# Side-chain swaps in a minibinder against an Acinetobacter antitoxin domain protein

The target is the antitoxin Xre/MbcA/ParS toxin-binding domain-containing protein from Acinetobacter.

Target sequence: MDRSVILAKAVLKTGAILGIELDQLARVLGVDYTTILQLTALNPDSKQGEHAIILIRIFRLLYELNGGDMQWIRLYMNSPNHSTGGIPLQQIQQEIGLIKVLESLERISPK

Starting binder: SAEEELERALRRLREEYREARNEADPEDREMIKKAGGLLFFIAQVEPGEAALRLARAFIRVLEGASEKYRRLKEAAEEFAEALRRYLEARRQ

Predicted starting complex, target first:
């Protein structure tokens, strides 16, 4: 399977798992709503592909931290966060916030 | 103040978690991991209803745990109470 097809499938699945609405996912990736509805492939080297890779990594880090309990992962995404300075779900819809959320998760190890 | 009490309670909860993780029996490893993930989220989110839901979930993960984890359970209950007091103080 082409890597661009794999990435598109993975980010759509990640968005669904995290409870991200399709219009929000479009803003995360930097694409139109109509593009997200028809997304079958996503170039890993594009800006949009880089955003998808970051979102998938954010999910993996959250999953590892709490053993895959999606209720708490979704609560994290939707709650004001003093480490990231905002609500992660809102922050990831802009590039600066997407990177800030990733960096917050990579900096902190489980205790 | 309520804020200072909350900060102390969180610090104690983190300390008791570290001790429990270091002393945990192998069969309790999954429980300790779940508790650790919840504690990470507690420390990240702003004090509020989400933090309180996470604290209650943390306490629930430890329900039925052996007596060796009693100090951790007590620290979690104290944190949840300090958080309730903090939230009540902010409404005024």
């Amino acid at each position: 399977m082409d890597r661009s097809v794999i990435l598109a499938k993975a980010v759509l699945k990640t968005g669904a798992i995290l409870g991200i609405e399709l219009d929000q996912l479009a803003r995360v990736l930097g694409v139109d709503y109509t593009t997200i509805l028809q997304l079958t492939a996503l170039n890993p080297d594009s800006k949009q592909g880089e955003h998808a890779i970051i979102l998938i990594r954010i999910f993996r880090l959250l999953y590892e931290l709490n053993g895959g309990d999606m209720q708490w992962i979704r609560l994290y995404m939707n709650s004001p966060n003093h480490s990231t300075g905002g609500i992660p779900l809102q922050q990831i819809q802009q590039e600066i916030g997407l990177i800030k959320v990733l960096e917050s998760l990579e900096r902190i190890s489980p205790k | 103040s309520a804020e200072e009490e909350l900060e102390r309670a969180l610090r104690r909860l983190r300390e008791e978690y570290r001790e429990a993780r270091n002393e945990a029996d192998p069969e309790d490893r999954e429980m300790i991991k779940k508790a650790g993930g919840l504690l990470f989220f507690i420390a990240q989110v702003e004090p509020g209803e989400a933090a309180l839901r996470l604290a209650r979930a943390f306490i629930r993960v430890l329900e039925g745990a052996s007596e060796k984890y009693r100090r951790l359970k007590e620290a979690a209950e104290e944190f949840a109470e300090a958080l309730r007091r903090y939230l009540e103080a902010r409404r005024q």

Every structure and binding outcome here is a computed prediction, with no experimental measurement behind it.

## Trial 1: Y17D

The starting design is our first parent. Its Tyr17, in helix 1, only grazes the target's Lys111. True or false: Y17D would outperform the parent in predicted binding.

Result: False, it would underperform badly. No reliable binding pose emerges. So faint a contact hardly explains this; perhaps the aromatic ring supports the binder's own fold.

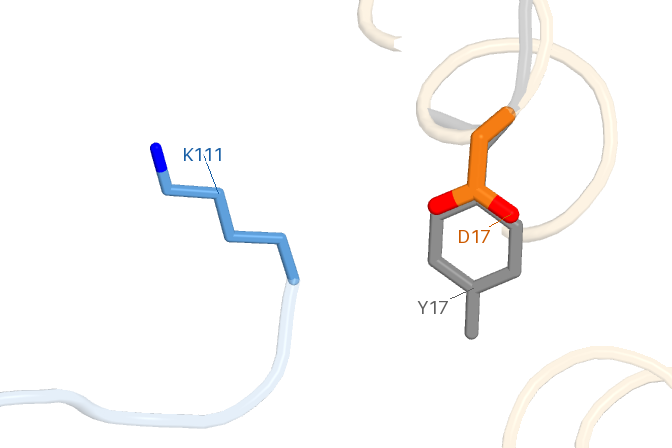
Y17D laid onto the parent's pose near Lys111, with the old side chain gray, the new one orange and target residues blue. Only one of the repeated predictions is pictured each time, with dashes for its possible hydrogen bonds; some don't hold up in repeat predictions, and the text doesn't count them.

## Trial 2: A50F

The binder's Ala50, in helix 3, rests against the target's Leu75. Which way, if any, does A50F move predicted binding?

Result: Sharply downward. The complex can no longer be modelled with confidence. A space that suits a methyl group probably cannot hold a ring.

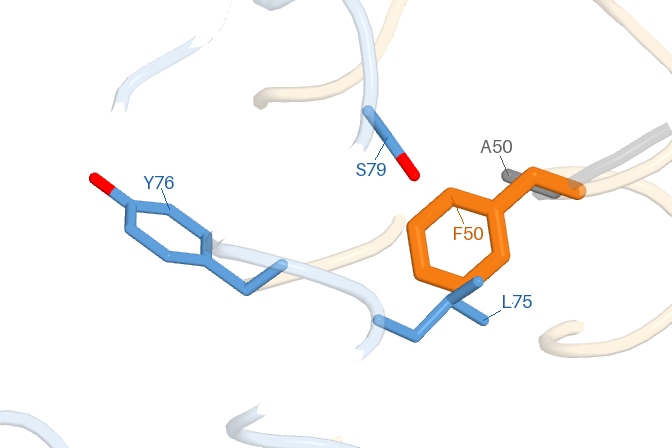
A50F laid onto the parent's pose, with the target's Leu75, Tyr76 and Ser79.

## Trial 3: L38I

Leu38, in the binder's helix 2, leans on the target's Trp72. Does L38I do anything to predicted binding?

Result: Yes, it weakens it greatly, leaving no dependable pose. Isoleucine is just as hydrophobic but branches closer to the backbone, so shape is the likely problem.

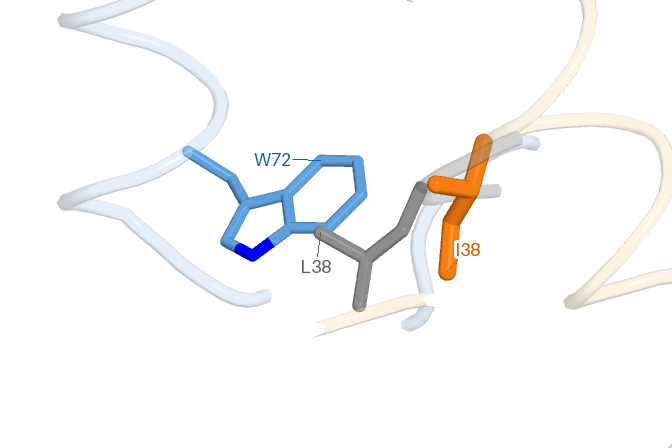
L38I beside the target's Trp72.

## Trial 4: A43E

The binder's Ala43, in helix 2, hydrogen-bonds through its backbone to the target's His82. Would A43E help or hurt the modelled interaction?

Result: It helps, and the variant becomes the parent. Glu43 only brushes His82 in this model, so the contacts do not explain the gain.

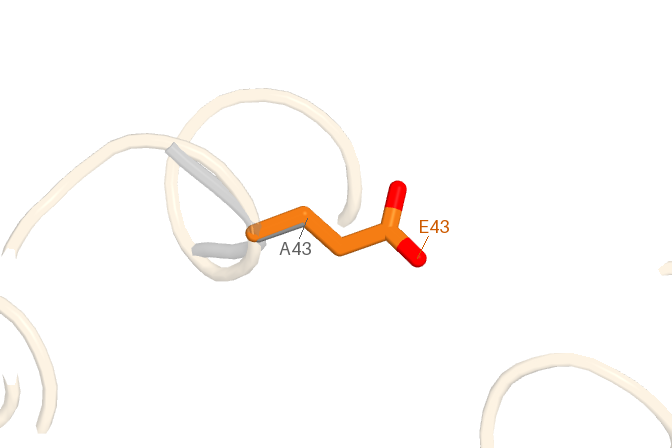
A43E, with no target residue close enough to be drawn.

## Trial 5: R53W

Arg53, in the binder's helix 3, lies against the target's Leu75. True or false: R53W is predicted to bind better than the parent.

Result: False, it does far worse, and its placement is uncertain. Arginine's flexible stem can lie along a leucine with its charge in water, an arrangement a rigid indole probably cannot copy.

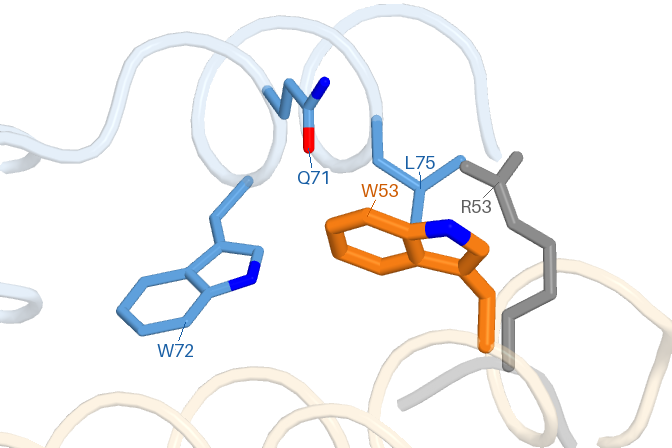
R53W with the target's Gln71, Trp72 and Leu75.

## Trial 6: Q44R

The binder's Gln44, in helix 2, touches the target's Tyr76 and shares a backbone-to-backbone hydrogen bond with His82. In which direction, if any, does Q44R shift predicted binding?

Result: Upward, and the swap is carried forward. Arg44 keeps that bond, adds another from its backbone to His82 and settles against Ser83, while the binder's Val45 takes up contact with Tyr76. The long, polar side chain may seat this stretch better against the target's loop.

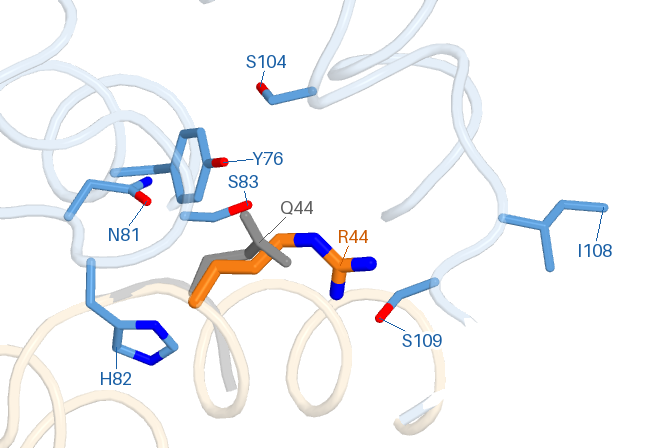
Q44R with target residues including Tyr76, His82 and Ser83.

## Trial 7: F40Y

Phe40, in the binder's helix 2, sits against the target's Leu65 and Leu105. Does F40Y change predicted binding at all?

Result: Yes, it weakens it severely in this parent, and no trustworthy pose is found. A hydroxyl can be costly among leucines, but without a pose the cause stays open.

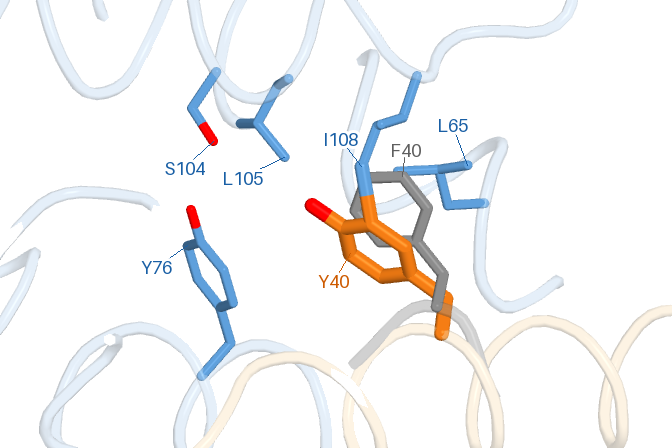
F40Y with target residues including Leu65, Ser104 and Leu105.

## Trial 8: L54F

The binder's Leu54, in helix 3, contacts the target's Trp72 and Leu75. Would L54F help or hurt predicted binding?

Result: It helps, giving a new parent. Phe54 keeps both partners and also reaches Tyr76. The larger ring seems to cover this hydrophobic, aromatic patch more fully.

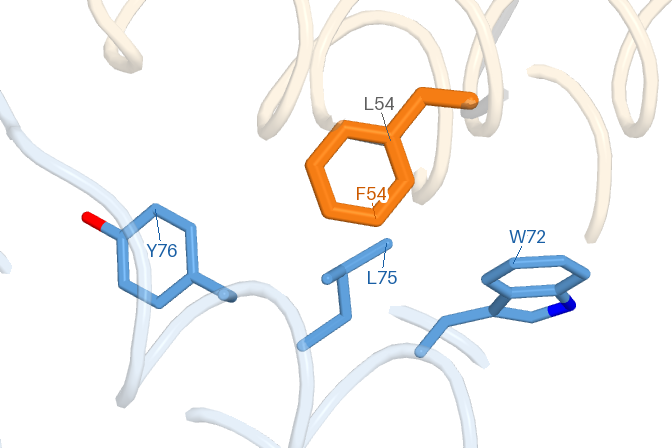
L54F with the target's Trp72, Leu75 and Tyr76.

## Trial 9: E43S

In the current parent, the binder's Glu43 makes a backbone hydrogen bond to the target's His82. True or false: E43S would beat the parent in predicted binding.

Result: False, the two roughly tie, and Glu43 stays. Serine makes the same bond, and the binder's Arg44 gains contact with Tyr76. Since the bond comes from the backbone, glutamate's charge appears dispensable.

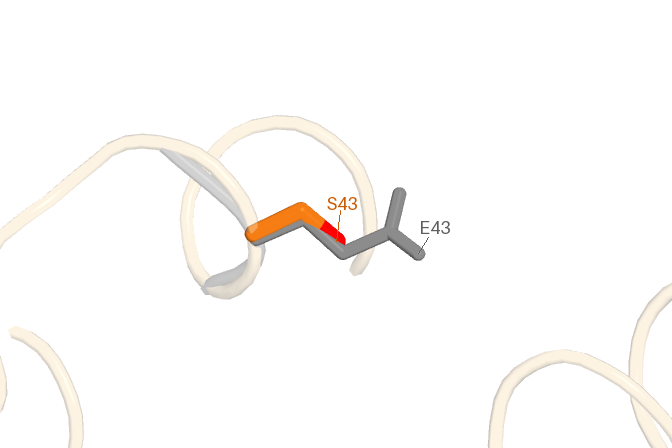
E43S, with no target residue near enough to be shown.

## Trial 10: G37H

Gly37, in the binder's helix 2, just skims the target's Leu65 and Asn66. Where does G37H take predicted binding: up, down or nowhere?

Result: Steeply down. His37 presses against both residues and hydrogen-bonds to the backbone of Leu65, Asn66 and Gly67, but the binder's Lys33 loses its hydrogen bond to the backbone of the target's Glu64. Glycine probably permits a close approach that the new contacts cannot make up for.

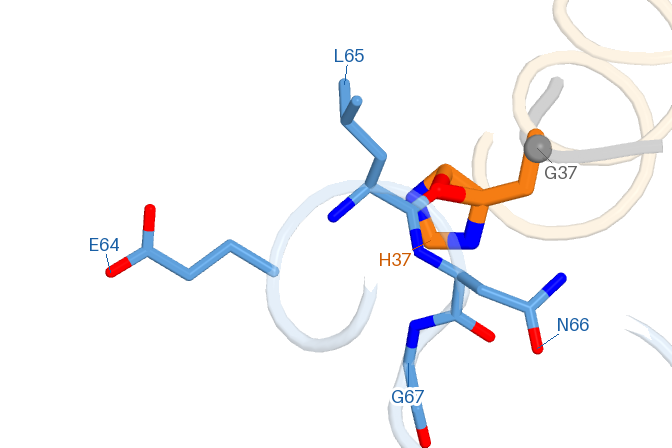
G37H with the target's Glu64, Leu65, Asn66 and Gly67.

## Trial 11: F54V

The binder's Phe54 spans the target's Trp72, Leu75 and Tyr76. Does F54V have any effect on predicted binding?

Result: Yes, it weakens it greatly. Val54 reaches only Trp72. Elsewhere on the binder, Phe40 picks up Tyr76, Phe41 trades Leu62 and Asn66 for Leu75, and Lys33 lets go of Glu64. Valine seems too short for the patch, allowing the interface to slip.

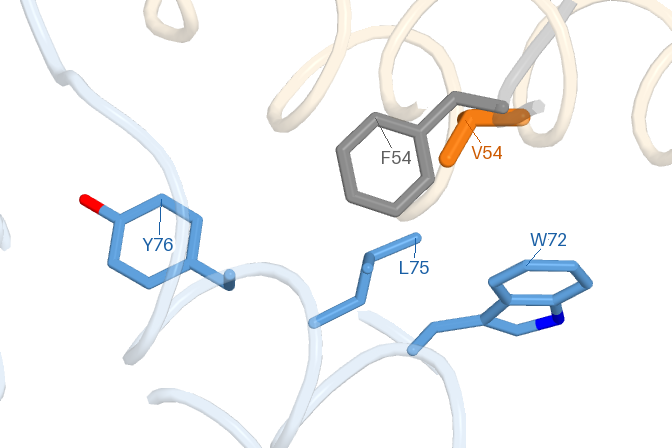
F54V with the target's Trp72, Leu75 and Tyr76.

## Trial 12: F41L

Phe41, in the binder's helix 2, nestles among the target's Leu62, Asn66, Trp72, Ile73 and Tyr76. Would F41L help or hurt the modelled interaction?

Result: It hurts a great deal. Leu41 retains only Tyr76, and the binder also loses the Lys33 bond to Glu64 and Arg44's additional backbone bond to His82. Leucine apparently underfills a pocket that anchors the helix.

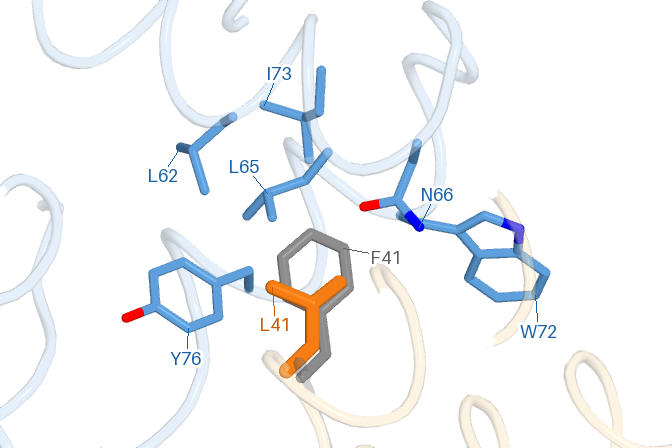
F41L with target residues including Leu62, Asn66, Trp72, Ile73 and Tyr76.

## Trial 13: R44L

The binder's Arg44 bonds through its backbone to the target's His82 and rests on Ser83. True or false: R44L would outperform the parent in predicted binding.

Result: False, it falls far short. Leu44 meets Tyr76 and Ile108 and keeps only the backbone-to-backbone bond with His82. The binder's Lys33, Phe40 and Val45 lose Glu64, Leu105 and Tyr76, respectively. A purely hydrophobic side chain may draw the helix out of its preferred seat.

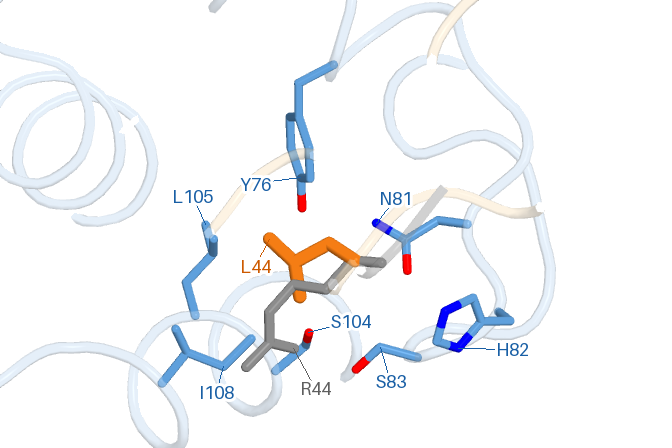
R44L with target residues including Tyr76, His82, Ser83 and Ile108.

## Trial 14: F54E

Back to the binder's Phe54, lying across the target's Trp72, Leu75 and Tyr76. What direction of change, if any, is predicted for F54E?

Result: Downward, by a wide margin, with no credible pose. Burying a carboxylate against these largely nonpolar side chains would probably cost too much.

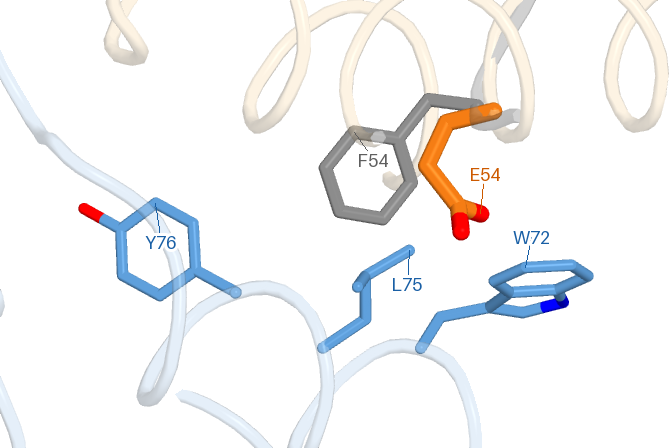
F54E laid onto the parent's pose, with the target's Trp72, Leu75 and Tyr76.

## Trial 15: R44Y

The binder's Arg44 adjoins the target's His82 and Ser83. Does R44Y do anything to predicted binding?

Result: Yes, it weakens it substantially. Tyr44 keeps Ser83 and the backbone-to-backbone bond, loses the additional His82 bond and meets Ile108, while the binder's Phe40 gains Tyr76. These modest changes do not clearly explain the drop. Taken with glutamine and leucine, the result suggests a preference for a flexible, polar side chain.

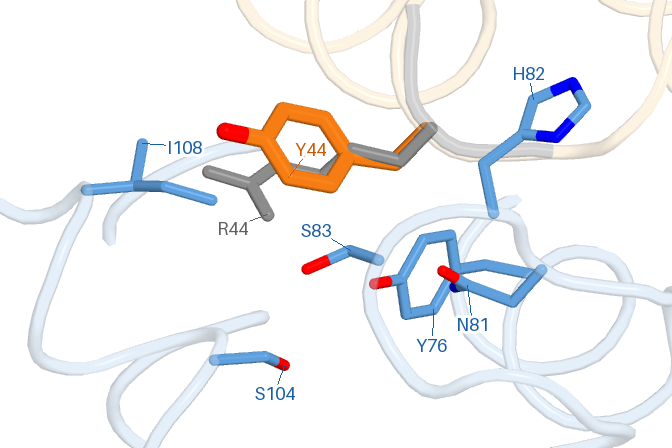
R44Y with target residues including His82, Ser83 and Ile108.

## Trial 16: F40Y

The binder's Phe40 still contacts the target's Leu65 and Leu105, but the parent now carries L54F. Would F40Y help or hurt predicted binding here?

Result: Neither, really, so Phe40 stays. Tyr40 keeps both leucines and hydrogen-bonds to the backbone of the target's Ser104, while the binder's Arg44 loses its additional His82 bond. The hydroxyl can evidently be accommodated. Only L54F separates this variant from that of trial 7, so Phe54 may steady the complex enough to tolerate the swap.

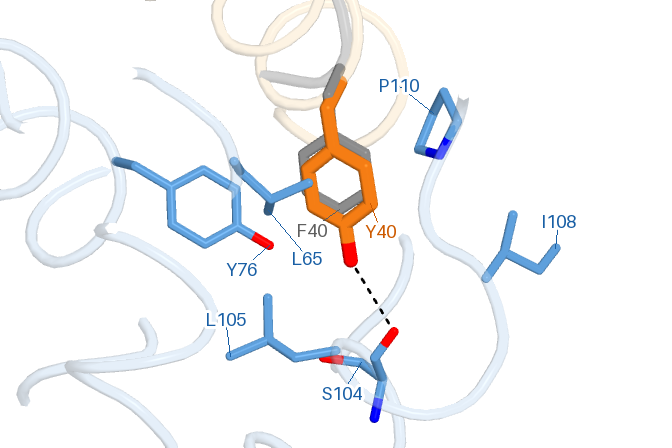
F40Y with target residues including Leu65, Ser104, Leu105 and Ile108.

## Trial 17: E46P

Glu46, in the loop after the binder's helix 2, lies along the target's Pro80, Asn81 and His82, sharing a backbone hydrogen bond with Pro80. True or false: E46P is expected to bind better than the parent.

Result: False, it does far worse. Pro46 touches only Pro80, the bond disappears, and the binder's Val45 leaves Tyr76. Proline has no backbone NH to donate and restricts the loop's shape, which likely accounts for the loss.

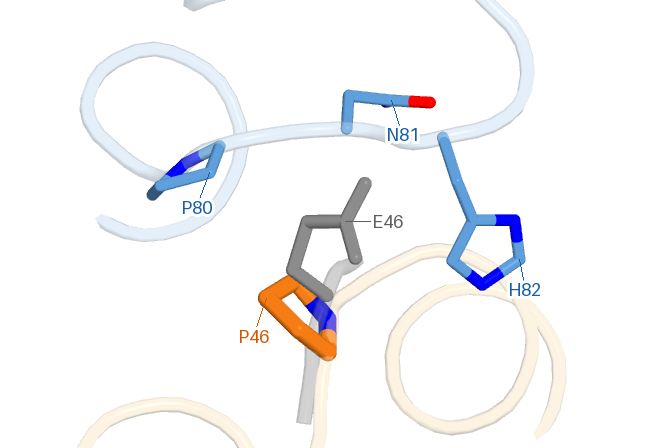
E46P with the target's Pro80, Asn81 and His82.

## Trial 18: F41W

The binder's Phe41 occupies the pocket lined by the target's Leu62, Asn66, Trp72, Ile73 and Tyr76. Which way, if any, does predicted binding move with F41W?

Result: Far downward, and no convincing pose remains. With leucine apparently too small and tryptophan probably too large, the pocket looks closely matched to phenylalanine.

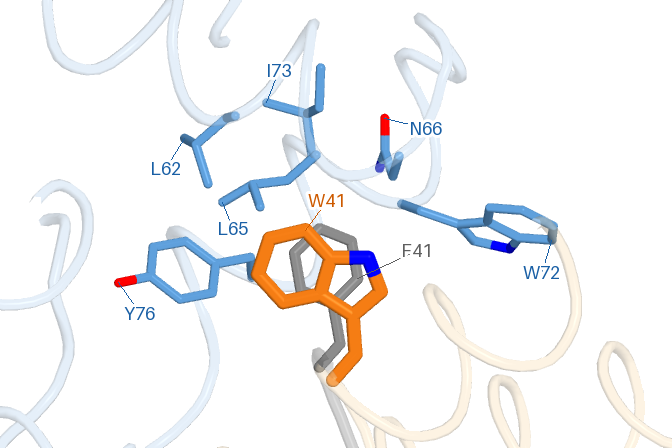
F41W with target residues including Leu62, Asn66, Trp72, Ile73 and Tyr76.

## Trial 19: F40L

The binder's Phe40 lies against the target's Leu65 and Leu105. Does F40L alter predicted binding at all?

Result: Not really, and the parent stands. Leu40 gives up both leucines for Ile108, which the binder's Arg44 now touches too. One hydrophobic contact seems to substitute for another.

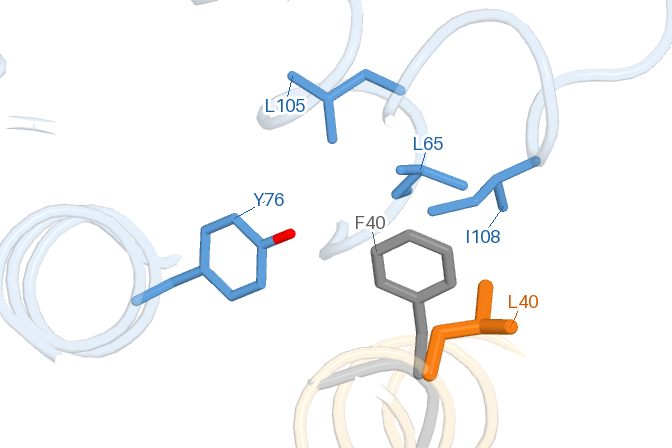
F40L with the target's Leu65, Tyr76, Leu105 and Ile108.

## The best design

The best design comes from trial 8 and carries A43E, Q44R and L54F. It is predicted to bind far better than the starting design, and its interface is modelled with confidence.

Final binder: SAEEELERALRRLREEYREARNEADPEDREMIKKAGGLLFFIERVEPGEAALRFARAFIRVLEGASEKYRRLKEAAEEFAEALRRYLEARRQ

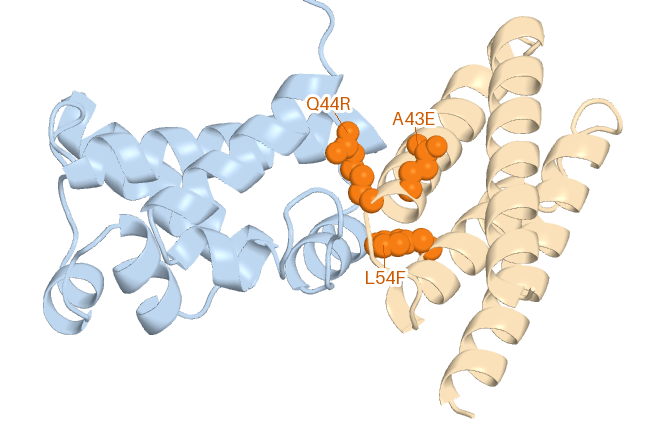
The whole final complex, with the target pale blue, the binder pale orange and the side chains that differ from the start as orange spheres.

## What this target wants from a binder

The predictions favor a closely fitted hydrophobic center. On the binder, that means phenylalanine at 41 for the pocket between the target's Leu62 and Tyr76, phenylalanine at 54 across Trp72, Leu75 and Tyr76, and leucine at 38 against Trp72. Binder position 40 is more forgiving: with Phe54 present, phenylalanine, tyrosine and leucine fare about equally.

Along the target's loop from Pro80 to Ser83, the models favor backbone hydrogen bonds from binder positions 43, 44 and 46. Arginine does best of the residues tried at 44, glutamate or serine serves at 43, and 46 appears to need a free backbone NH. The binder's Lys33 bond to the target's Glu64 disappears in several weaker variants, though no swap tests it directly.

The predictions argue against bulk at binder positions 37 and 50, isoleucine at 38, leucine or tryptophan at 41, leucine or tyrosine at 44, proline at 46, tryptophan at 53, and a short or acidic side chain at 54. They also favor keeping the binder's Tyr17 over aspartate, although it scarcely meets the target. Throughout, extra contacts seem worthwhile only when the rest of the interface keeps its fit.